Side-chain replacements in an antibody Fv modelled against FliT

The target is the flagellar protein FliT from Hyphomicrobiales.

Target sequence: MRPSYERQLAALEASYRELLLSALQGCAKGQWGLFGSYERVGLRDPAREELLELGSKIERLRHKCGIEPFQLHERFLQMGSRLSNTPGEPKLAQRWLDELT

Starting Fv, with VH and VL each numbered sequentially: VH: QVQLVQSGAEVKKPGSSVKVSCKASGGTFNTDSFSWVRQAPGQGLEYLGYIIPSNGTTRYNQKFKGRVTITADKSTSTAYMELSSLRSEDTAVYYCAREQYDVYTDEYTDYWGQGTMVTVSS VL: DVVMTQSPLSLPVTLGQPASISCRSSQSLQDDDGDYYLYWFQQRPGQSPRRLIYKVSNRDSGVPDRFSGSGSGTDFTLKISRVEAEDVGVYYCMQNYDEPSTFGQGTKLEIK

The predicted pose of the binder on its target:
């Protein structure tokens, strides 16, 4: 991996993790939805768009380096693609927080 | 404001080791990279390697093969460079440098420590 | 290793006149997106190095606009439009494209 890509990727991934942890904390407390339910009720987490933006940069760079996708962003997307209108998001967010901390 | 403060000058005998510290204050330690560069008296700059504290990644100039070790301590915001099996040609000023990358603006900023003179003599 | 070759190695300049420093790399420094990983550093007498230019032509914060960088392929140039007394020092180009990062030999800028 080129030195400039390695350093750039590390900064992006550290920023992604910090943002994700903050977003999960709010979601776990019921302040916003992160995985889909806020879209149904018109509440939106401003961090979702930033996570998508950072995740896109990370995946493009990882692809250029020939390495596997970023697991945090893959899980975020997979949770979003399994959207349900159930009130389970705070519990799911807390479970993920517990795994990450 | 960001500052990098290095440990003081050292006089060493051939065959020994030296460990230079670089304490960062201000900014964020975990999201940046830290490089080590040396300069022999009257000579140009020579790259030693770097560390990325957030994931522990290290890279070394193969010229120093096995003699250089770069570490970081996140709890004290300090980067370290250790050079072993010292020779007289290792006499130099050793610099640490910190690069910040802004993930939203794609802008880079660098900061340099004051340098640490390491003298290797018998 | 990528070899970085600077010219001239010594550059005496009259105050207020332009200065130009060349740097050539032994291989292309360009990535797939078209970015070049070529950097310029200044070291004033008795001081630590300071980056002036990143990715060929982008000035670091606080660097006067009389400094400019250009180039492509393997040939790069640092220009100072009007040399001031504070510009005395040694200038280095550096590549950060391939491990290890490597510097040019340095160009010593002096006032005539």
């Amino acid at each position: 991996m080129r030195p400039s890509y390695e350093r750039q990727l590390a900064a992006l991934e550290a920023s992604y993790r910090e943002l994700l942890l903050s977003a999960l904390q709010g979601c776990a407390k019921g302040q916003w939805g992160l995985f889909g339910s806020y879209e149904r009720v018109g509440l939106r987490d401003p961090a979702r768009e930033e996570l998508l933006e950072l995740g896109s940069k990370i995946e493009r760079l990882r692809h250029k380096c020939g390495i596997e996708p970023f697991q945090l962003h893959e899980r975020f997307l997979q949770m979003g693609s399994r959207l349900s209108n159930t009130p389970g998001e705070p519990k799911l967010a807390q479970r993920w927080l517990d795994e990450l901390t | 404001q960001v500052q990098l403060v290095q440990s003081g000058a050292e006089v060493k005998k051939p065959g020994s080791s030296v460990k230079v510290s670089c304490k960062a204050s201000g900014g964020t330690f975990n999201t940046d990279s830290f490089s080590w560069v040396r300069q022999a008296p009257g000579q140009g700059l020579e790259y030693l390697g770097y560390i990325i504290p957030s994931n522990g990644t290290t890279r070394y100039n193969q010229k120093f093969k096995g003699r250089v070790t770069i570490t970081a301590d996140k709890s004290t915001s300090t980067a370290y460079m250790e050079l072993s099996s010292l020779r007289s040609e290792d006499t130099a000023v050793y610099y640490c440098a910190r690069e910040q990358y802004d993930v939203y603006t794609d802008e880079y900023t660098d900061y340099w420590g004051q340098g640490t003179m390491v003298t290797v003599s018998s | 290793d990528v070899v970085m070759t600077q010219s001239p190695l010594s550059l005496p300049v009259t105050l207020g006149q332009p200065a130009s420093i060349s740097c050539r790399s032994s291989q292309s420094l360009q990535d797939d997106d078209g970015d070049y990983y070529l950097y310029w550093f200044q070291q004033r007498p008795g001081q630590s190095p300071r980056r002036l230019i990143y990715k060929v032509s982008n000035r670091d914060s606080g660097v006067p606009d009389r400094f400019s960088g250009s180039g492509s392929g393997t040939d790069f140039t640092l220009k100072i439009s009007r040399v001031e007394a504070e510009d005395v020092g040694v200038y280095y180009c550096m590549q950060n494209y391939d491990e290890p990062s490597t510097f040019g030999q340095g160009t010593k800028l002096e006032i005539k």

All structures and outcomes here are computed rather than measured, so read every effect on binding as a prediction.

Variant 1. VH Ser35Arg + VH Ile52Leu + VL Asp31Arg. In the starting design, VH Ser35 grazes target Arg7, VH Ile52 lies against target Glu6, Arg7 and Ala10, and VL Asp31 hydrogen-bonds to target Tyr5. The variant scores far below the start, which remains the current lead. It cannot be placed reliably on FliT. A new arginine near target Arg7 could cause crowding and repulsion, but no single replacement can be blamed.

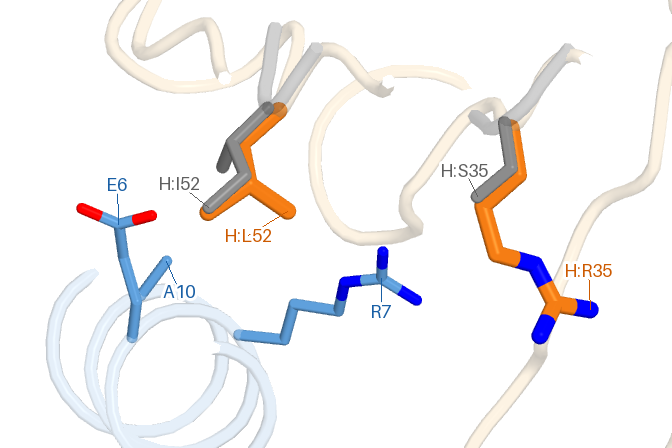
VH Ile52Leu and VH Ser35Arg, overlaid on the starting pose near target Glu6, Arg7 and Ala10, with old side chains gray, new ones orange and target residues blue. Each close-up shows one of several predicted models, with close polar atoms joined by dashes; the description keeps to bonds found in a majority of the models.

Variant 2. VH Ser35Asn + VH Val103Ile + VL Asp33Gly. VH Ser35 borders target Arg7, VH Val103 nestles among target Ala11, Leu12, Ser15 and Leu54, and VL Asp33 forms salt bridges with target Arg60 and Lys64. The combination is predicted to impair binding severely. No dependable pose emerges. Glycine cannot keep those salt bridges, though either VH replacement may also contribute.

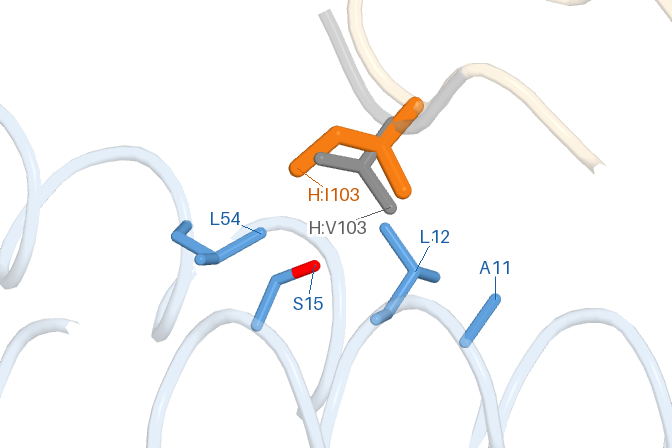
VH Val103Ile beside target Ala11, Leu12, Ser15 and Leu54.

Variant 3. VL Asn96Asp. This CDR-L3 asparagine only brushes target Pro3, Ser4 and Arg7. The variant is superior by the score and becomes the current lead. The aspartate forms a salt bridge with Arg7, probably the main gain, since it adds a complementary charge without adding bulk. Elsewhere, VL Asp31 pairs with target Lys64 and VL Tyr37 meets target Tyr5, while VH Tyr47 loses its hydrogen bond to Arg7.

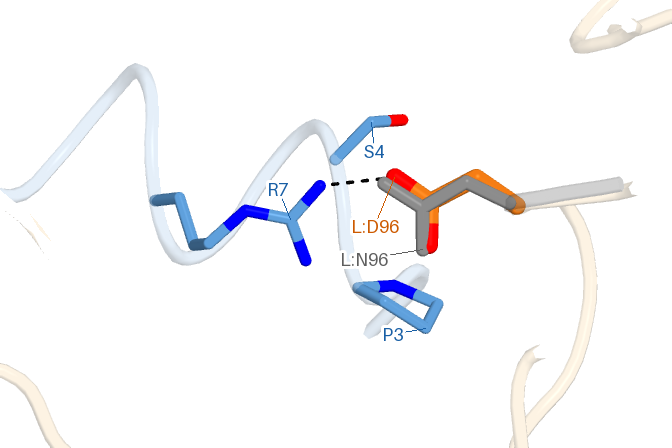
VL Asn96Asp with target Pro3, Ser4 and Arg7.

Variant 4. VH Ser33Gln + VH Val103Tyr + VH Tyr108His. The serine rests against target Arg7, the valine occupies the patch around target Leu12 and Leu54, and the tyrosine skims target Gln8. The result is far inferior by the score. The model finds no convincing arrangement of the complex. Larger side chains at VH 33 and 103 may not fit, but that is conjecture.

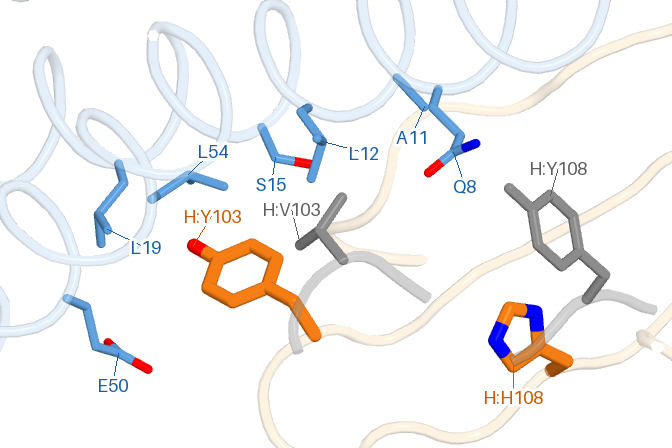
VH Val103Tyr and VH Tyr108His near target Gln8, Ala11, Leu12, Ser15 and Leu54.

Variant 5. VL Tyr97Lys. The CDR-L3 tyrosine lies along target Arg2 and hydrogen-bonds to it. This replacement scores far below the current lead. Lysine still touches Arg2, but loses the hydrogen bond and brings a positive charge close to the guanidinium group. Repulsion, together with the loss of an aromatic surface, is the likely cost.

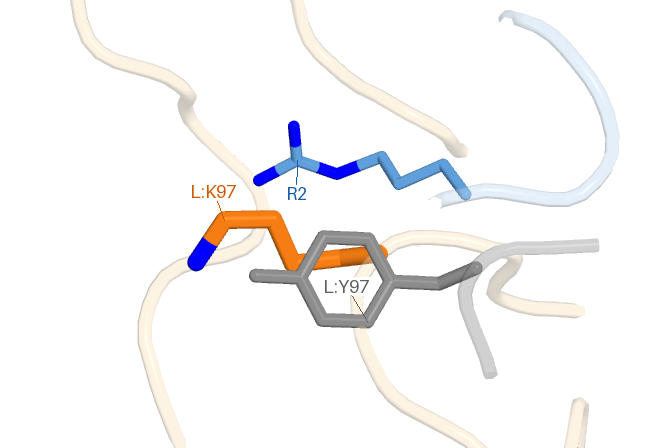
VL Tyr97Lys next to target Arg2.

Variant 6. VH Thr31Val. In CDR-H1, this threonine sits against target Ala14. Valine is predicted to impair binding. It keeps the Ala14 contact, while the salt bridge from VL Asp31 to target Lys64 disappears elsewhere. Exchanging a hydroxyl for a methyl gains no new partner, and the local contacts do not explain the decline.

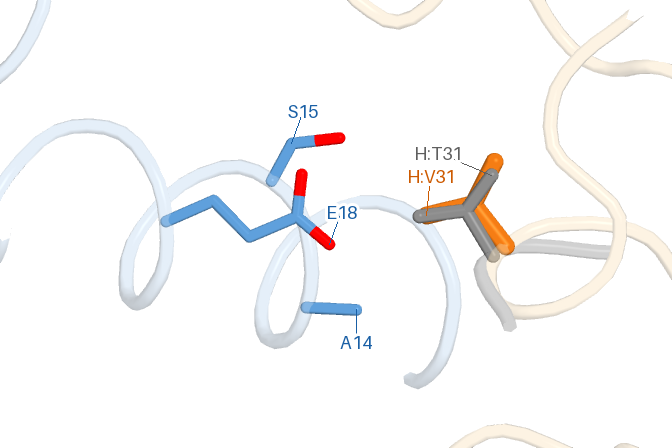
VH Thr31Val with target Ala14, Ser15 and Glu18.

Variant 7. VH Asn55Ser. The asparagine, in CDR-H2, makes only glancing contact with target Ala10. By the score, the variant is far inferior. Serine has no lasting contact with FliT, VH Tyr104 leaves target Leu54, and VL Glu99 ends up near the like-charged target Glu6. So large an effect from a marginal contact suggests that the asparagine may support the loop's shape.

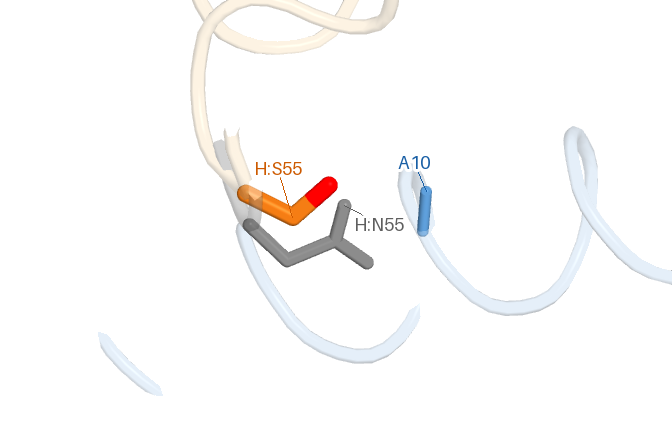
VH Asn55Ser near target Ala10.

Variant 8. VH Arg59Asn. This CDR-H2 arginine leans on target Glu6 and forms a salt bridge with it. The variant scores below the current lead. Asparagine hardly reaches Glu6, and VL Tyr37 loses contact with target Tyr5. A short, neutral amide presumably lacks both the reach and the charge that suit this glutamate.

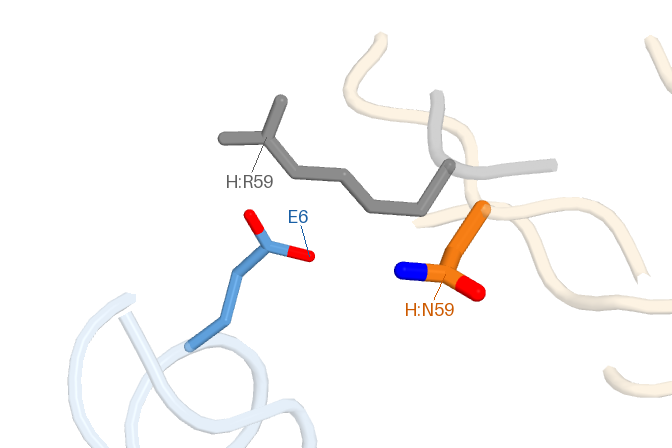
VH Arg59Asn beside target Glu6.

Variant 9. VL Asp96Glu. The aspartate carried forward from variant 3 pairs with target Arg7. Lengthening it is predicted to impair binding. Glutamate retains the salt bridge and lies against Arg7, but the VL contacts with target Lys64 and Tyr5 gained in variant 3 vanish, and VL Glu99 approaches target Glu6. The extra methylene seems to be accommodated at the expense of the surrounding fit.

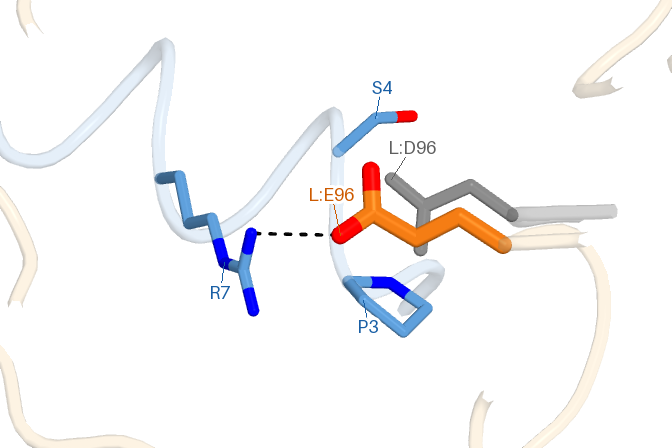
VL Asp96Glu with target Pro3, Ser4 and Arg7.

Variant 10. VH Tyr50His. This CDR-H2 tyrosine covers target Glu6 and Arg7 and hydrogen-bonds to the glutamate. Histidine scores far below the current lead. It retains only a faint contact with Glu6, and VH Tyr101 loses its interaction with target Leu12 and its hydrogen bond to target Gln8. The smaller ring probably cannot span the distance that the phenol does.

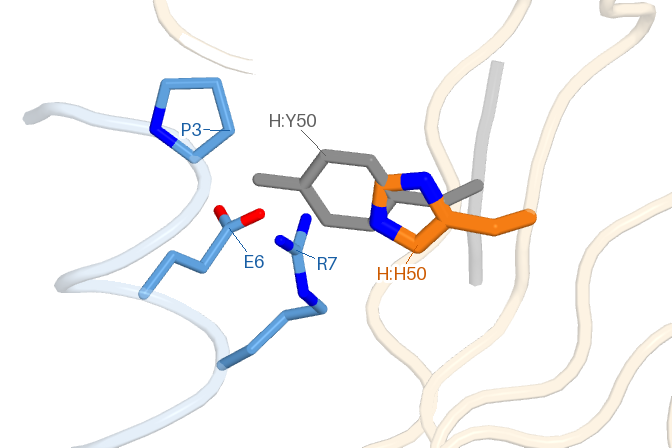
VH Tyr50His near target Pro3, Glu6 and Arg7.

Variant 11. VH Ser54Phe. The CDR-H2 serine lightly touches target Ala10 and Ala14. The replacement is predicted to impair binding greatly. Phenylalanine does spread across target Ala10, Glu13 and Ala14, but VH Tyr50 comes away from target Arg7, VH Thr57 leaves target Glu6, and VH Tyr101 no longer hydrogen-bonds to target Gln8. The ring may be shifting the antibody off more valuable contacts.

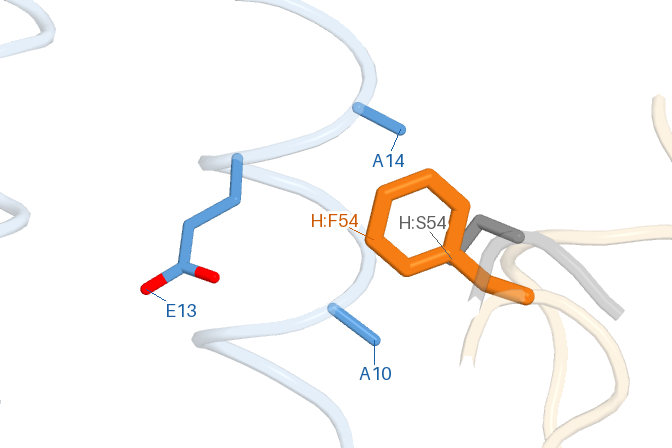
VH Ser54Phe with target Ala10, Glu13 and Ala14.

Variant 12. VH Thr31Lys. The threonine again starts against target Ala14. This variant scores above the current lead and takes its place. Lysine runs alongside target Ser15 to form a salt bridge with target Glu18, leaving other contacts intact. Its length and charge likely explain the gain, as neither threonine nor valine can form that ion pair.

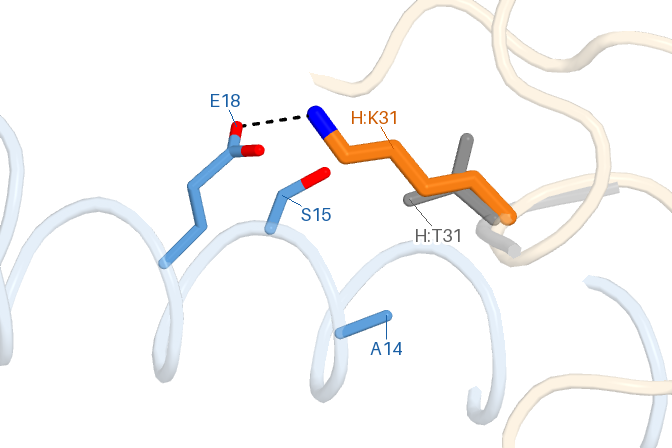
VH Thr31Lys with target Ala14, Ser15 and Glu18.

Variant 13. VH Asp32Ser + VH Phe34Ile + VH Tyr101Phe. Neither CDR-H1 residue consistently touches FliT, whereas the CDR-H3 tyrosine contacts target Gln8, Ala11 and Leu12 and hydrogen-bonds to Gln8. The set is inferior by the score. The new phenylalanine stays against Gln8 and Ala11 but gives up the hydrogen bond and Leu12. The missing hydroxyl may matter, or the other replacements may disturb CDR-H1.

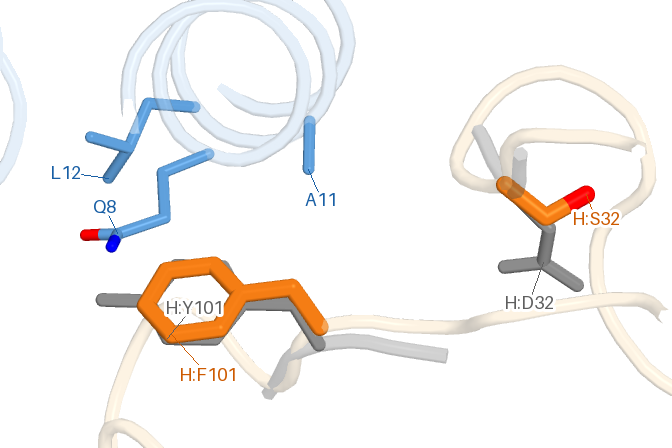
VH Tyr101Phe and VH Asp32Ser, shown with target Gln8, Ala11 and Leu12.

Variant 14. VH Arg59Tyr. The arginine is still paired with target Glu6. Tyrosine is predicted to impair binding. It finds no stable partner, and neighbouring VH Tyr50 and VH Thr57 lose packing against FliT. Since both a small and a large neutral side chain fall short here, the positive charge is probably what counts.

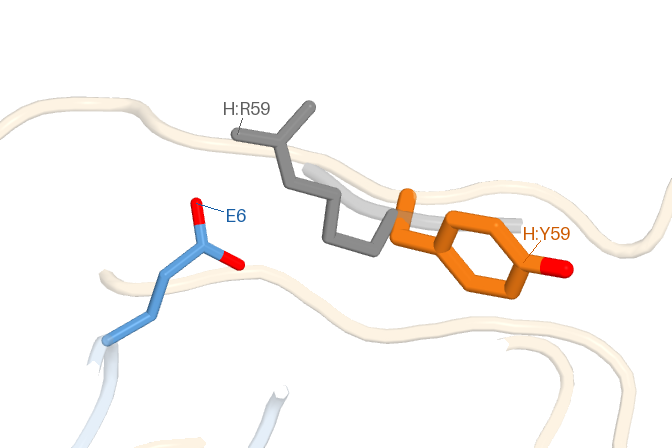
VH Arg59Tyr beside target Glu6.

Variant 15. VH Thr105Ser + VL Tyr97Phe + VL Ser101Leu. Of the old residues, only the tyrosine steadily engages FliT, through packing and hydrogen bonds with target Arg2. The variant is superior by the score, and all three replacements enter the current lead. VL Phe97 stays against Arg2 without the hydrogen bonds, VL Leu101 gains contact with target Pro3, and VH Ser105 has no regular partner. Nonpolar packing of leucine against proline is a plausible benefit, but its contribution is not isolated.

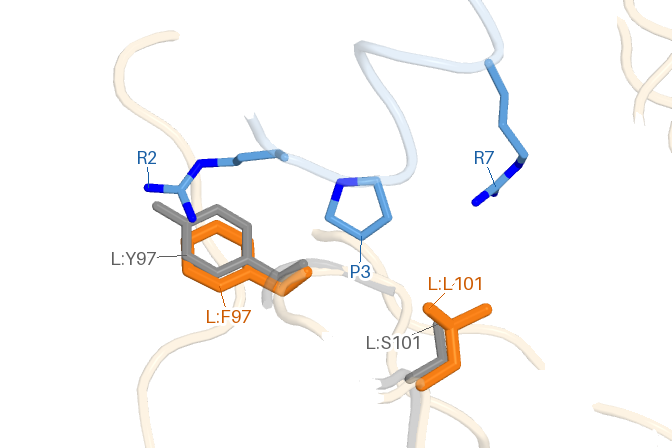
VL Tyr97Phe and VL Ser101Leu near target Arg2, Pro3 and Arg7.

Variant 16. VH Tyr101Arg. The tyrosine hydrogen-bonds to target Gln8 and lies across Gln8, Ala11 and Leu12. The variant scores about level with the current lead, which is retained. Arginine preserves packing with Gln8 and Ala11 but comes close to the like-charged target Arg7, and the backbone hydrogen bond from VH Val103 to target Lys57 is lost. Its long stem may partly substitute for the ring, although the contacts do not explain why the losses cost so little.

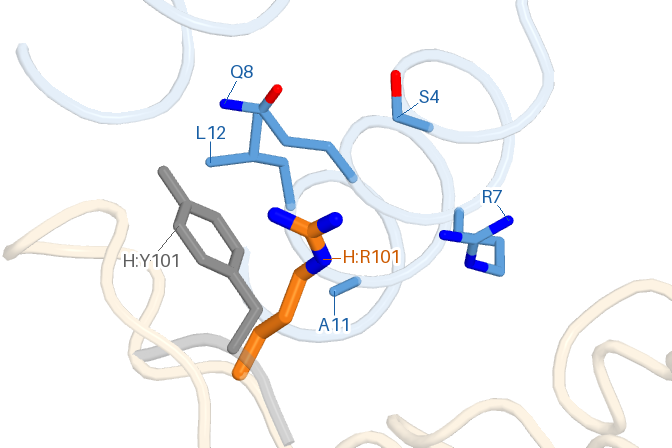
VH Tyr101Arg with target Arg7, Gln8, Ala11 and Leu12.

Variant 17. VH Lys31Thr + VH Glu99Gln + VH Tyr108Ala. The lysine and glutamate form salt bridges with target Glu18 and Arg7 respectively, and the tyrosine just reaches target Gln8. Together the replacements score below the current lead. Threonine returns to target Ala14, glutamine offers Arg7 only a hydrogen bond, and alanine makes no persistent contact. Losing both ion pairs is the likely cause, consistent with variant 12, though the individual effects cannot be separated.

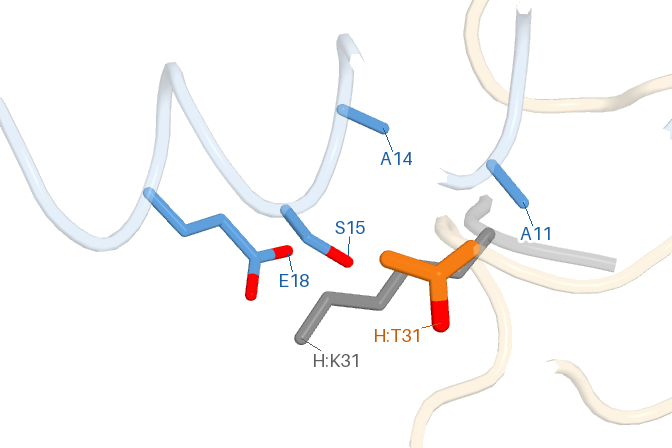
VH Lys31Thr near target Ala11, Ala14, Ser15 and Glu18.

The best design overall is variant 15, which carries VH Thr31Lys + VH Thr105Ser + VL Asn96Asp + VL Tyr97Phe + VL Ser101Leu. It scores far above the start, and its interface is modelled with confidence.

Final sequence: VH: QVQLVQSGAEVKKPGSSVKVSCKASGGTFNKDSFSWVRQAPGQGLEYLGYIIPSNGTTRYNQKFKGRVTITADKSTSTAYMELSSLRSEDTAVYYCAREQYDVYSDEYTDYWGQGTMVTVSS VL: DVVMTQSPLSLPVTLGQPASISCRSSQSLQDDDGDYYLYWFQQRPGQSPRRLIYKVSNRDSGVPDRFSGSGSGTDFTLKISRVEAEDVGVYYCMQDFDEPLTFGQGTKLEIK

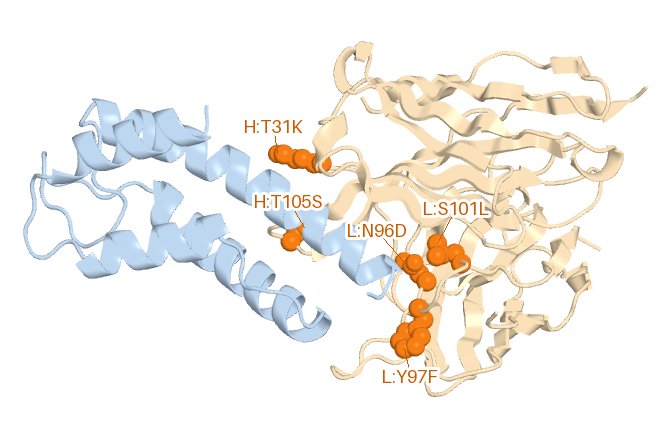
The final complex, with FliT pale blue, the Fv pale orange and side chains that differ from the start as orange spheres.

The predictions favor a binder that matches the charges on this largely helical site with side chains of suitable length. Target Arg7 is met by VH Glu99 and VL Asp96, where aspartate is preferred to both asparagine and glutamate. Target Glu6 and Glu18 call for long basic partners, VH Arg59 and VH Lys31. In the final model, VL Asp98, VH Asp106 and VL Asp33 also pair with target Arg2, Lys57 and Lys64 respectively, though none is tested alone.

Around those charges, the models favor tyrosine at VH 50 against target Pro3, Glu6 and Arg7, an aromatic ring at VL 97 against target Arg2, and the original asparagine at VH 55. Aliphatic packing comes from VH Ile52 by target Ala10, VH Val103 by target Leu12 and Leu54, and VL Leu101 by target Pro3. VH 101 tolerates either tyrosine or arginine over target Gln8 and Ala11. The predictions argue against lysine at VL 97, a neutral residue at VH 59 and a bulky ring at VH 54. Added contacts appear most useful when they leave the network around target Glu6 and Arg7 largely intact.